The target was the reverse transcriptase/retrotransposon-derived protein RNase H-like domain-containing protein from Austropuccinia psidii MF-1.

Target sequence: MAVDRVKAFESLKQALTTTPLLLMPDFKIPFKLYIDASRDGLGAALHQVQIIKDKPVEGPICFLSRKIKPTEARYGASQMECLCIVWALEKLNYFLGGCVF

Starting nanobody, numbered sequentially: QVQLVESGGGSVQAGGSLRLSCVASGDTGGIATVGWFRQAPGKEREGVAALSLGDGKPYYADSVKGRFTVSLDNAKNTVYLQMNSLKPEDTALYYCAASSIEFDGPSLERLYAYWGQGTQVTVSA

This is the structural model for those sequences.
């Protein structure tokens, strides 16, 4: 009984301490934008490639997601990608503000 | 602060080739993606090709895939669009555009802050 609870507790501690490393944004270098649009939802990830311990490391700055609205379910694939890009640019304005018109 | 100048346009018969050049000048250190767009008479401007300068990954619209190639010459600060097997449907004003966002998906005009004046490509039957 005690062994199973200790093992479960250690597994939870590992999950909480091994979450993906998010990079602090460096506003002096370009951001990299990833878009993923589907019938299930819209997703975006903002990355950068930074020099960490003398090596280039690509990592995430932040992630966004939202559900598709009922009125959007009829969109084609290209319309869904455009919607995702526009939505991502609006939500990521803090990082990308000078690049969006 | 960034100026883009296209060149290499002209007239060619169907089946021919042209190479467009886009020379960037000014404060170019922040450019992360260069795209090629075109606008045919009476039509909306559409993305044709793009090159992510970070990883060198190209993107092509389906209508030009296999016929057009985008490339970079760092020494000359120039991006090229090699257009082969040209068709009358490729007739358009071609624009070079630049973005400070590295992006490897469909080219959308809203991603691009800097634009050239365009160079005319005419493909006769």
């Amino acid at each position: 009984m005690a062994v199973d609870r200790v093992k479960a507790f250690e597994s939870l501690k590992q999950a909480l301490t091994t979450t993906p490393l998010l990079l602090m944004p460096d506003f002096k270098i370009p951001f990299k934008l990833y878009i993923d649009a589907s019938r299930d939802g819209l997703g975006a990830a903002l990355h950068q490639v930074q020099i960490i311990k003398d090596k280039p490391v690509e990592g995430p700055i932040c992630f966004l997601s939202r559900k598709i609205k009922p009125t959007e379910a009829r969109y084609g694939a290209s319309q869904m990608e455009c919607l995702c890009i526009v939505w991502a640019l609006e939500k990521l304005n803090y990082f990308l503000g000078g690049c969006v018109f | 602060q960034v100026q883009l100048v296209e060149s290499g346009g002209g007239s060619v018969q169907a089946g021919g080739s042209l190479r467009l050049s886009c020379v960037a000048s000014g404060d170019t250190g922040g450019i992360a993606t260069v795209g090629w767009f075109r606008q045919a008479p009476g039509k909306e401007r559409e993305g044709v090709a793009a090159l992510s300068l970070g990883d060198g990954k190209p993107y092509y619209a389906d209508s030009v895939k296999g016929r057009f190639t985008v490339s970079l010459d760092n020494a000359k600060n120039t991006v090229y669009l090699q257009m082969n097997s040209l068709k009358p449907e490729d007739t358009a004003l071609y624009y070079c555009a630049a973005s400070s966002i590295e992006f490897d998906g469909p080219s959308l005009e809203r991603l691009y802050a800097y634009w050239g004046q365009g160079t005319q490509v005419t493909v006769s039957a």

All structures and binding effects were computed, and none was tested experimentally.

## Mutant 1

Phe103Ile/Asp104Ser altered the binder's CDR3, where Phe103 rested on target Leu33 and Asp104 grazed target Leu33 and Tyr34. The predicted result was strongly unfavorable. No reliable pose emerged, possibly because isoleucine could not replace the aromatic ring against the target strand.

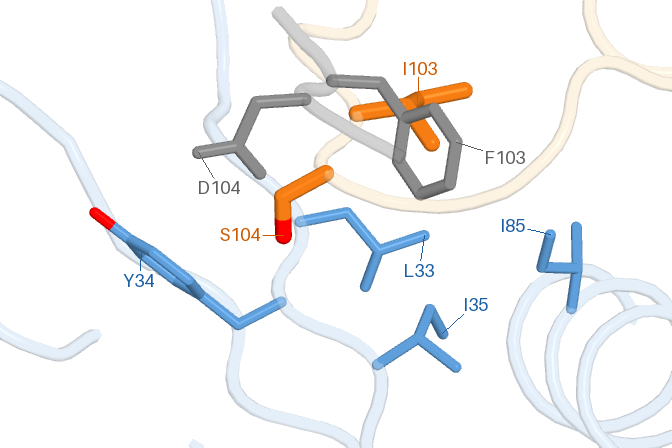
Phe103Ile/Asp104Ser is shown with old side chains in gray, new ones in orange, and target Leu33, Tyr34, Ile35 and Ile85 in blue. Only one of the repeated predictions is pictured each time, with dashes for its possible hydrogen bonds; some don't hold up in repeat predictions, and the text doesn't count them.

## Mutant 2

Tyr112Trp/Ala113Met enlarged two CDR3 residues: Tyr112 had no stable contact, and Ala113 lay against target Phe101. The predicted effect on binding was severely detrimental. The binder could not be placed confidently, suggesting limited room for one or both larger side chains.

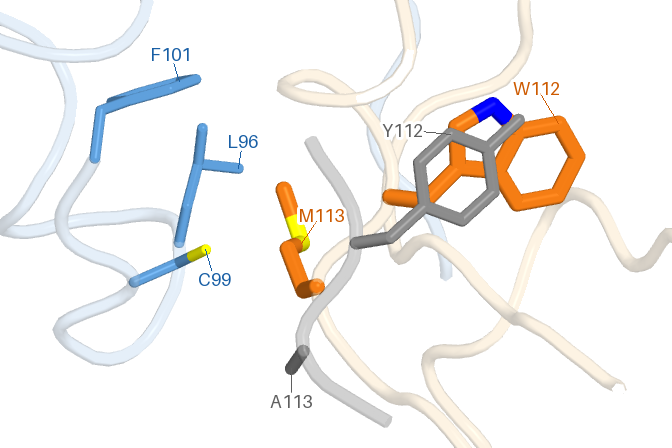
Tyr112Trp/Ala113Met is shown with target Leu96, Cys99 and Phe101.

## Mutant 3

Ala32Phe/Leu111Ile changed a CDR1 alanine touching target Pro30 and a CDR3 leucine touching target Ile85 and Leu89. With this pair, predicted binding got much worse. The pose became uncertain, perhaps through crowding at the proline or a poor fit of isoleucine against the helix.

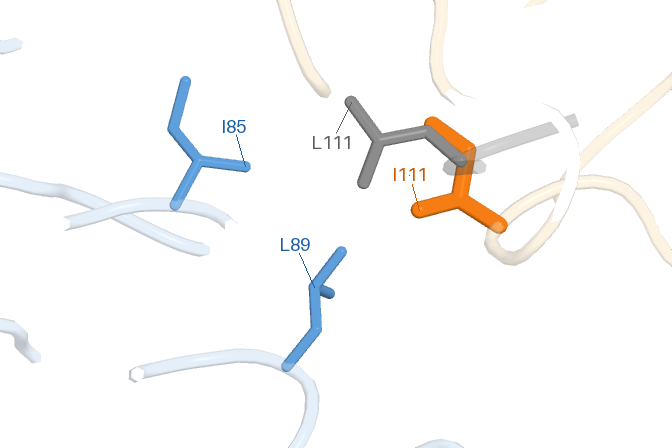
Leu111Ile is shown with target Ile85 and Leu89.

## Mutant 4

In CDR3, Ser100Lys/Leu108Phe replaced a serine brushing target Pro30 and Cys99 and a leucine against target Cys82 and Ile85. The prediction was highly unfavorable. No dependable complex was obtained. Burying a charged lysine may have been costly, although neither substitution was tested alone.

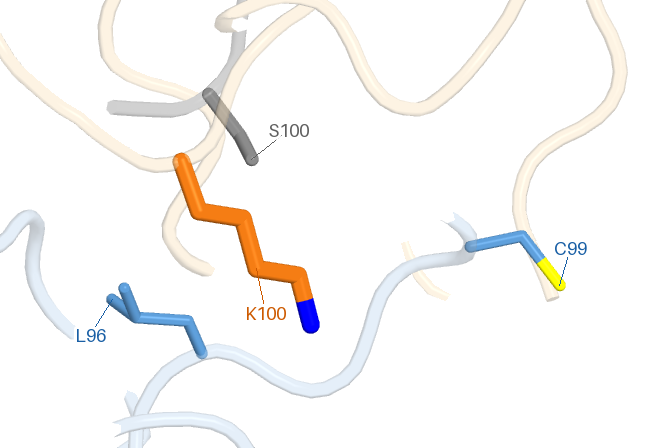
Ser100Lys is shown with target Leu96 and Cys99.

## Mutant 5

Gly30Phe/Asp55Trp replaced a CDR1 glycine lacking stable contacts and a CDR2 aspartate salt-bridged to target Lys32. The modeled effect on binding was neutral, and the parent sequence remained the starting nanobody. In a shifted pose, Phe30 met target Lys28, Trp55 met target Lys32, and binder Arg110 formed a salt bridge with target Glu90. These gains may have offset the lost charge pair.

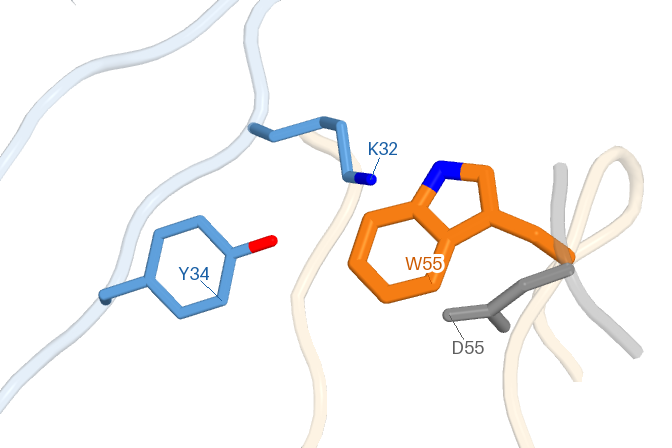
Asp55Trp is shown with target Lys32 and Tyr34.

## Mutant 6

Gly30Ile/Gly54Ser replaced glycines in CDR1 and CDR2, neither in consistent contact with the target. Here, predicted binding got better, and the mutant became the parent sequence.

Ile30 leaned on target Lys28, while Ser54 stayed unengaged. As the pose shifted, binder Ser100 gained a backbone hydrogen bond with target Phe31, and Ile101 reached target Leu33. The Asp55 salt bridge and the packing of Leu111 against target Ile85 were lost. Extended backbone pairing and added nonpolar contact probably outweighed those losses.

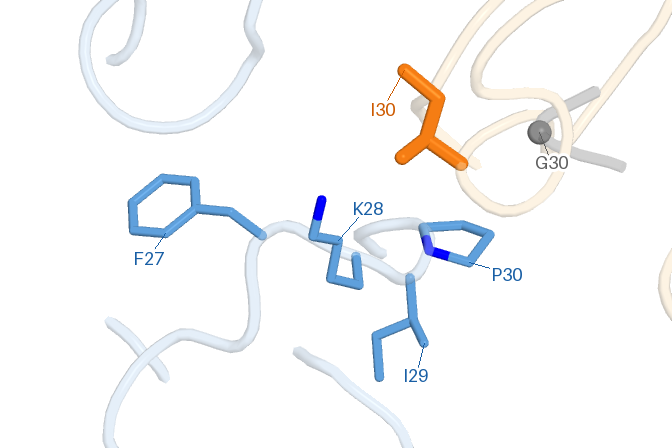
Gly30Ile is shown with target Phe27, Lys28, Ile29 and Pro30.

## Mutant 7

Ile30Val/Ala32Val altered the CDR1 residues resting on target Lys28 and Pro30, respectively. The computed result was unfavorable. Both contacts persisted and Val30 also reached target Ile29, so the contacts did not explain the decline.

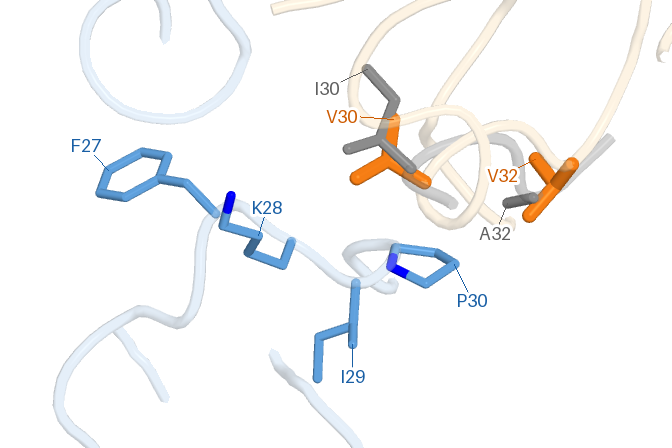
Ile30Val/Ala32Val is shown with target Lys28, Ile29 and Pro30.

## Mutant 8

Leu111Val/Ala113His changed a CDR3 leucine against target Leu89 and an alanine grazing target Gly98. The predicted effect on binding was detrimental. His113 contacted target Leu96 and hydrogen-bonded to its backbone, but Val111 only skimmed target Ile85 and Leu89, and binder Phe103 lost target Ile35. The new bond apparently did not repay the reduced hydrophobic packing.

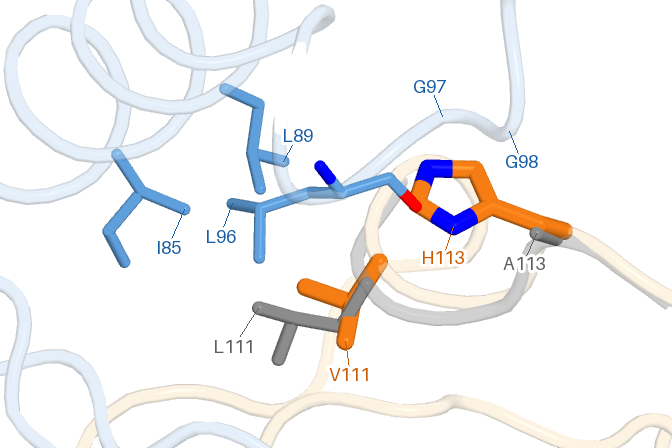
Leu111Val/Ala113His is shown with target Ile85, Leu89 and Leu96.

## Mutant 9

Ala32Arg/Glu102Phe replaced the alanine on target Pro30 and a CDR3 glutamate that lay against target Lys32 and paired with the backbone of target Phe31 and Leu33. For this pair, modeled binding got far worse. No credible pose remained. Arginine may have been too large or repelled by nearby target lysines, whose charge likely suited glutamate.

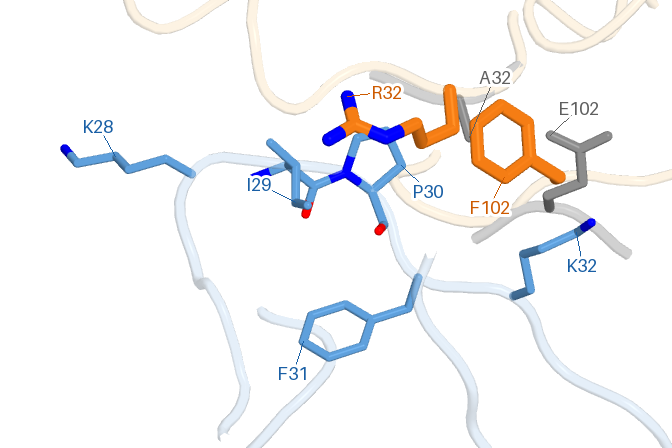
Ala32Arg/Glu102Phe is superimposed on the parent pose, with target Pro30, Phe31 and Lys32.

## Mutant 10

In CDR3, Phe103Asp/Gly105Ala replaced the ring contacting target Leu33, Ile35 and Ile85 and a glycine without a steady partner. The prediction was strongly unfavorable. Asp103 scarcely reached those residues, Ala105 only brushed target Ile85, and binder Pro106 lost target Glu81. A carboxylate was probably ill suited to this hydrophobic patch.

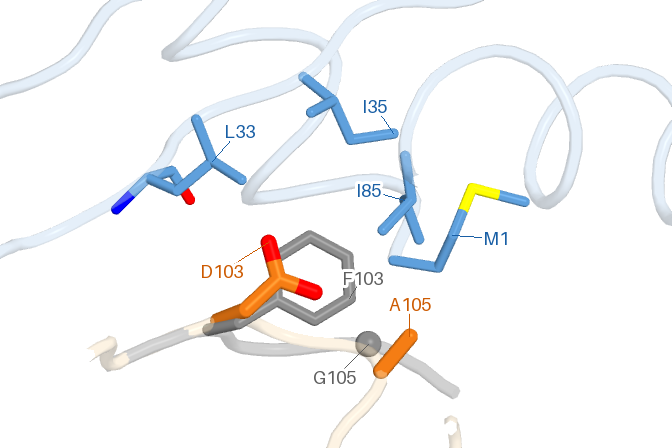
Phe103Asp/Gly105Ala is shown with target Leu33, Ile35 and Ile85.

## Mutant 11

In CDR1, Asp27Glu/Gly29Thr changed an unengaged aspartate and a glycine grazing target Lys28, Ile29 and Pro30. The computed effect on binding was neutral, and the parent sequence was retained. Glu27 found no partner, while Thr29 hydrogen-bonded to the backbone of target Lys28, perhaps gaining little over bonding to water.

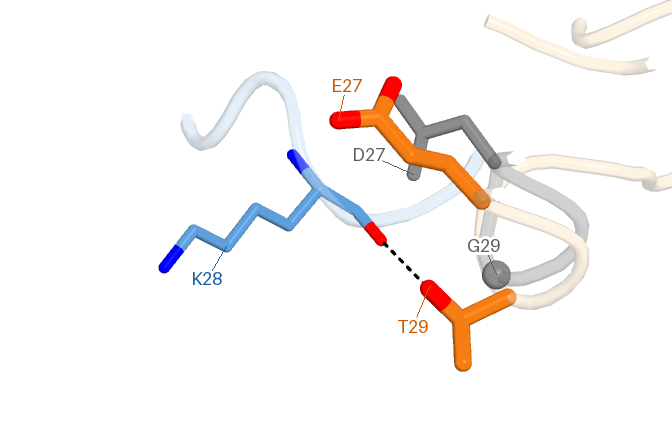
Asp27Glu/Gly29Thr is shown with target Lys28.

## Mutant 12

Ser100Asn/Ile101Phe changed the CDR3 serine paired with the backbone of target Phe31 and the isoleucine against target Leu33 and Leu96. With these substitutions, predicted binding improved, and both entered the parent sequence.

Asn100 kept the pairing, hydrogen-bonded to the backbone of target Phe95 and Gly97, and touched target Leu96. Binder Phe101 nestled among target Phe31, Leu33, Leu46, Leu89, Leu92, Phe95 and Leu96. Binder Tyr114 gained target Gly97, while Pro106 lost target Glu81. The ring likely filled a hydrophobic pocket between strand and helix while the amide secured its rim, though their contributions were not separated.

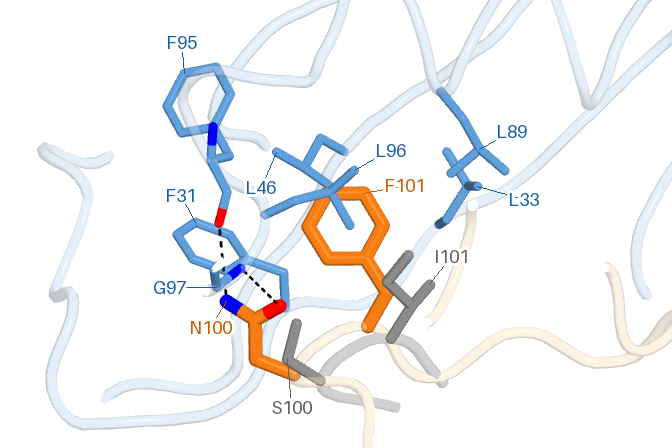
Ser100Asn/Ile101Phe is shown with target Phe31, Leu33, Leu46, Leu89, Phe95, Leu96 and Gly97.

## Mutant 13

Ile30Phe/Phe103Leu altered the binder's contacts with target Lys28 and with target Leu33, Ile35 and Ile85, respectively. The modeled result was highly unfavorable. No reliable pose was found. Because Phe30 had been tolerated in mutant 5, albeit in another background, losing the ring at 103 seemed the likelier cause.

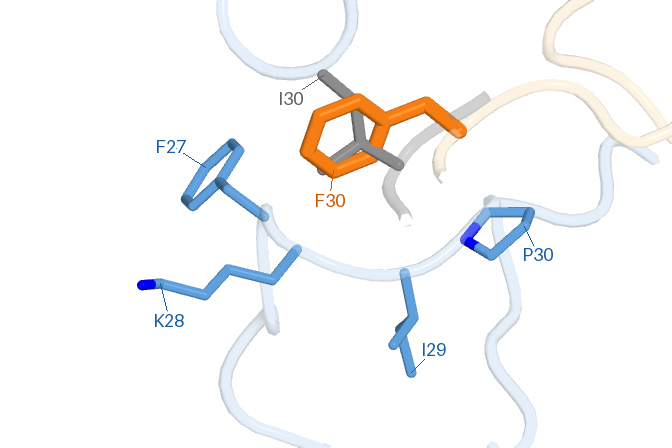
Ile30Phe is shown with target Phe27, Lys28, Ile29 and Pro30.

## Mutant 14

Phe101Leu/Asp104Ser replaced the binder's pocket-filling ring and an aspartate near the like-charged target Asp4. The predicted effect on binding was severely detrimental. The pose shifted, Leu101 retained only target Phe31, Leu33 and Leu96, and Ser104 had no stable contact. Binder Asn100 traded its bonds to target Phe95 and Gly97 for one to the Leu96 backbone, and Phe103 lost target Leu33. Underfilling the pocket probably outweighed any relief of repulsion, although Asp104Ser, shared with mutant 1, may itself have hurt.

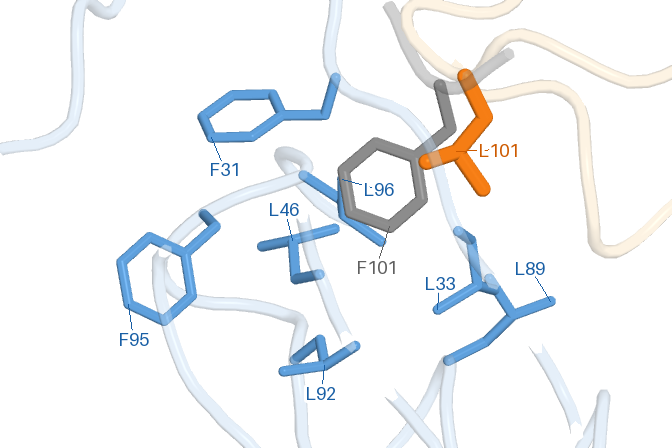
Phe101Leu is shown with target Phe31, Leu33, Leu46, Leu89, Leu92, Phe95 and Leu96.

## Mutant 15

In CDR1, Gly29Ala/Ile30Tyr changed the glycine skimming target Lys28 through Pro30 and the isoleucine on target Lys28. In this case, predicted binding got much worse. The binder's placement was uncertain, leaving no contacts to interpret. The loop may have needed glycine's flexibility or accommodated tyrosine poorly, but the earlier tolerance of Thr29 and Phe30 weakened both explanations.

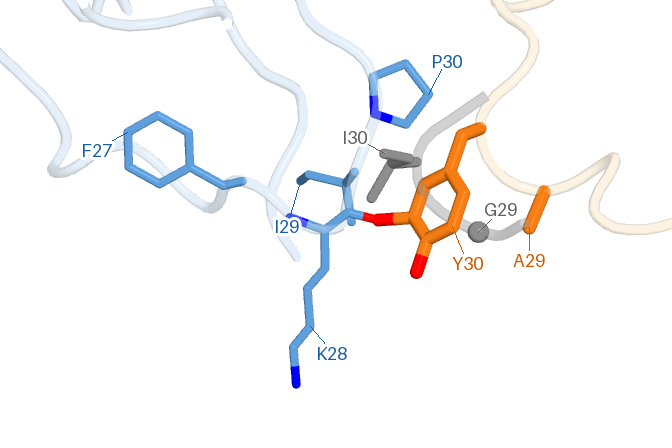
Gly29Ala/Ile30Tyr is shown with target Lys28, Ile29 and Pro30.

## Mutant 16

Leu108Tyr/Ala113Gly replaced a CDR3 leucine on target Ile85 and an alanine grazing target Gly97. The prediction was favorable, and both substitutions were kept. Tyr108 covered target Cys82 and Ile85, and Gly113 lightly touched target Gly97 through Cys99. Binder Tyr114 gained target Gly98, while Pro106 lost target Ile85. The broader ring may have fitted the helix better, and removing a methyl group may have let Tyr114 approach the target loop.

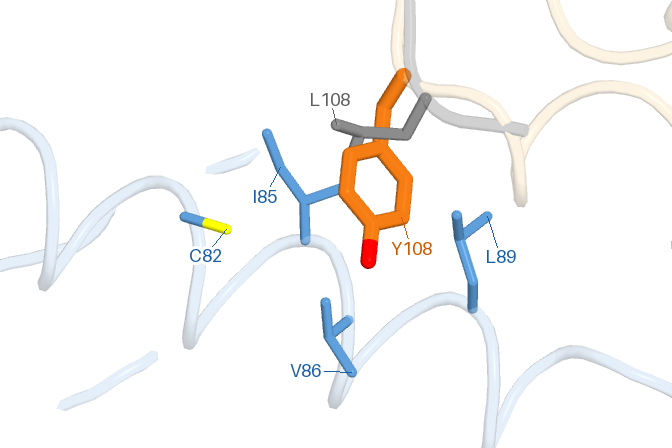
Leu108Tyr is shown with target Cys82, Ile85, Val86 and Leu89.

## Final design and target preferences

Mutant 16 was the best design, carrying Gly30Ile/Gly54Ser/Ser100Asn/Ile101Phe/Leu108Tyr/Ala113Gly. It was predicted to bind far better than the starting nanobody, with a confidently modeled interface.

Final sequence: QVQLVESGGGSVQAGGSLRLSCVASGDTGIIATVGWFRQAPGKEREGVAALSLSDGKPYYADSVKGRFTVSLDNAKNTVYLQMNSLKPEDTALYYCAASNFEFDGPSYERLYGYWGQGTQVTVSA

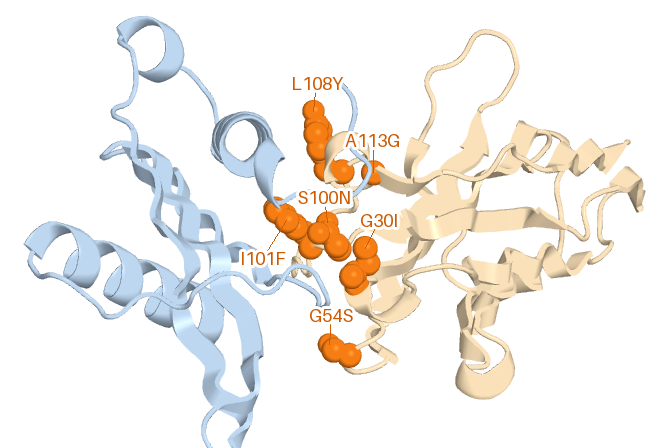
The final complex is shown with the target in pale blue, the binder in pale orange and substituted side chains as orange spheres.

The predictions favored an interface carried by CDR3, with Asn100 and Glu102 pairing with the target backbone at Phe31 and Leu33, and the asparagine also bonding to target Phe95 and Gly97. Hydrophobic surfaces were best served by binder Phe101 in the pocket, Phe103 between strand and helix, and Tyr108 and Leu111 along the helix. Gly113 accompanied Tyr114 packing against target Gly97 and Gly98, while in CDR1, aliphatic Ile30 and small Ala32 suited target Lys28 and Pro30.

The predictions disfavored mutants with nonaromatic replacements for binder Phe101 or Phe103, larger residues at 32 or 113, β-branched residues at 111, or lysine at 100. Because substitutions were always paired, these preferences remained inferences, and added contacts at the periphery did not reliably improve predicted binding.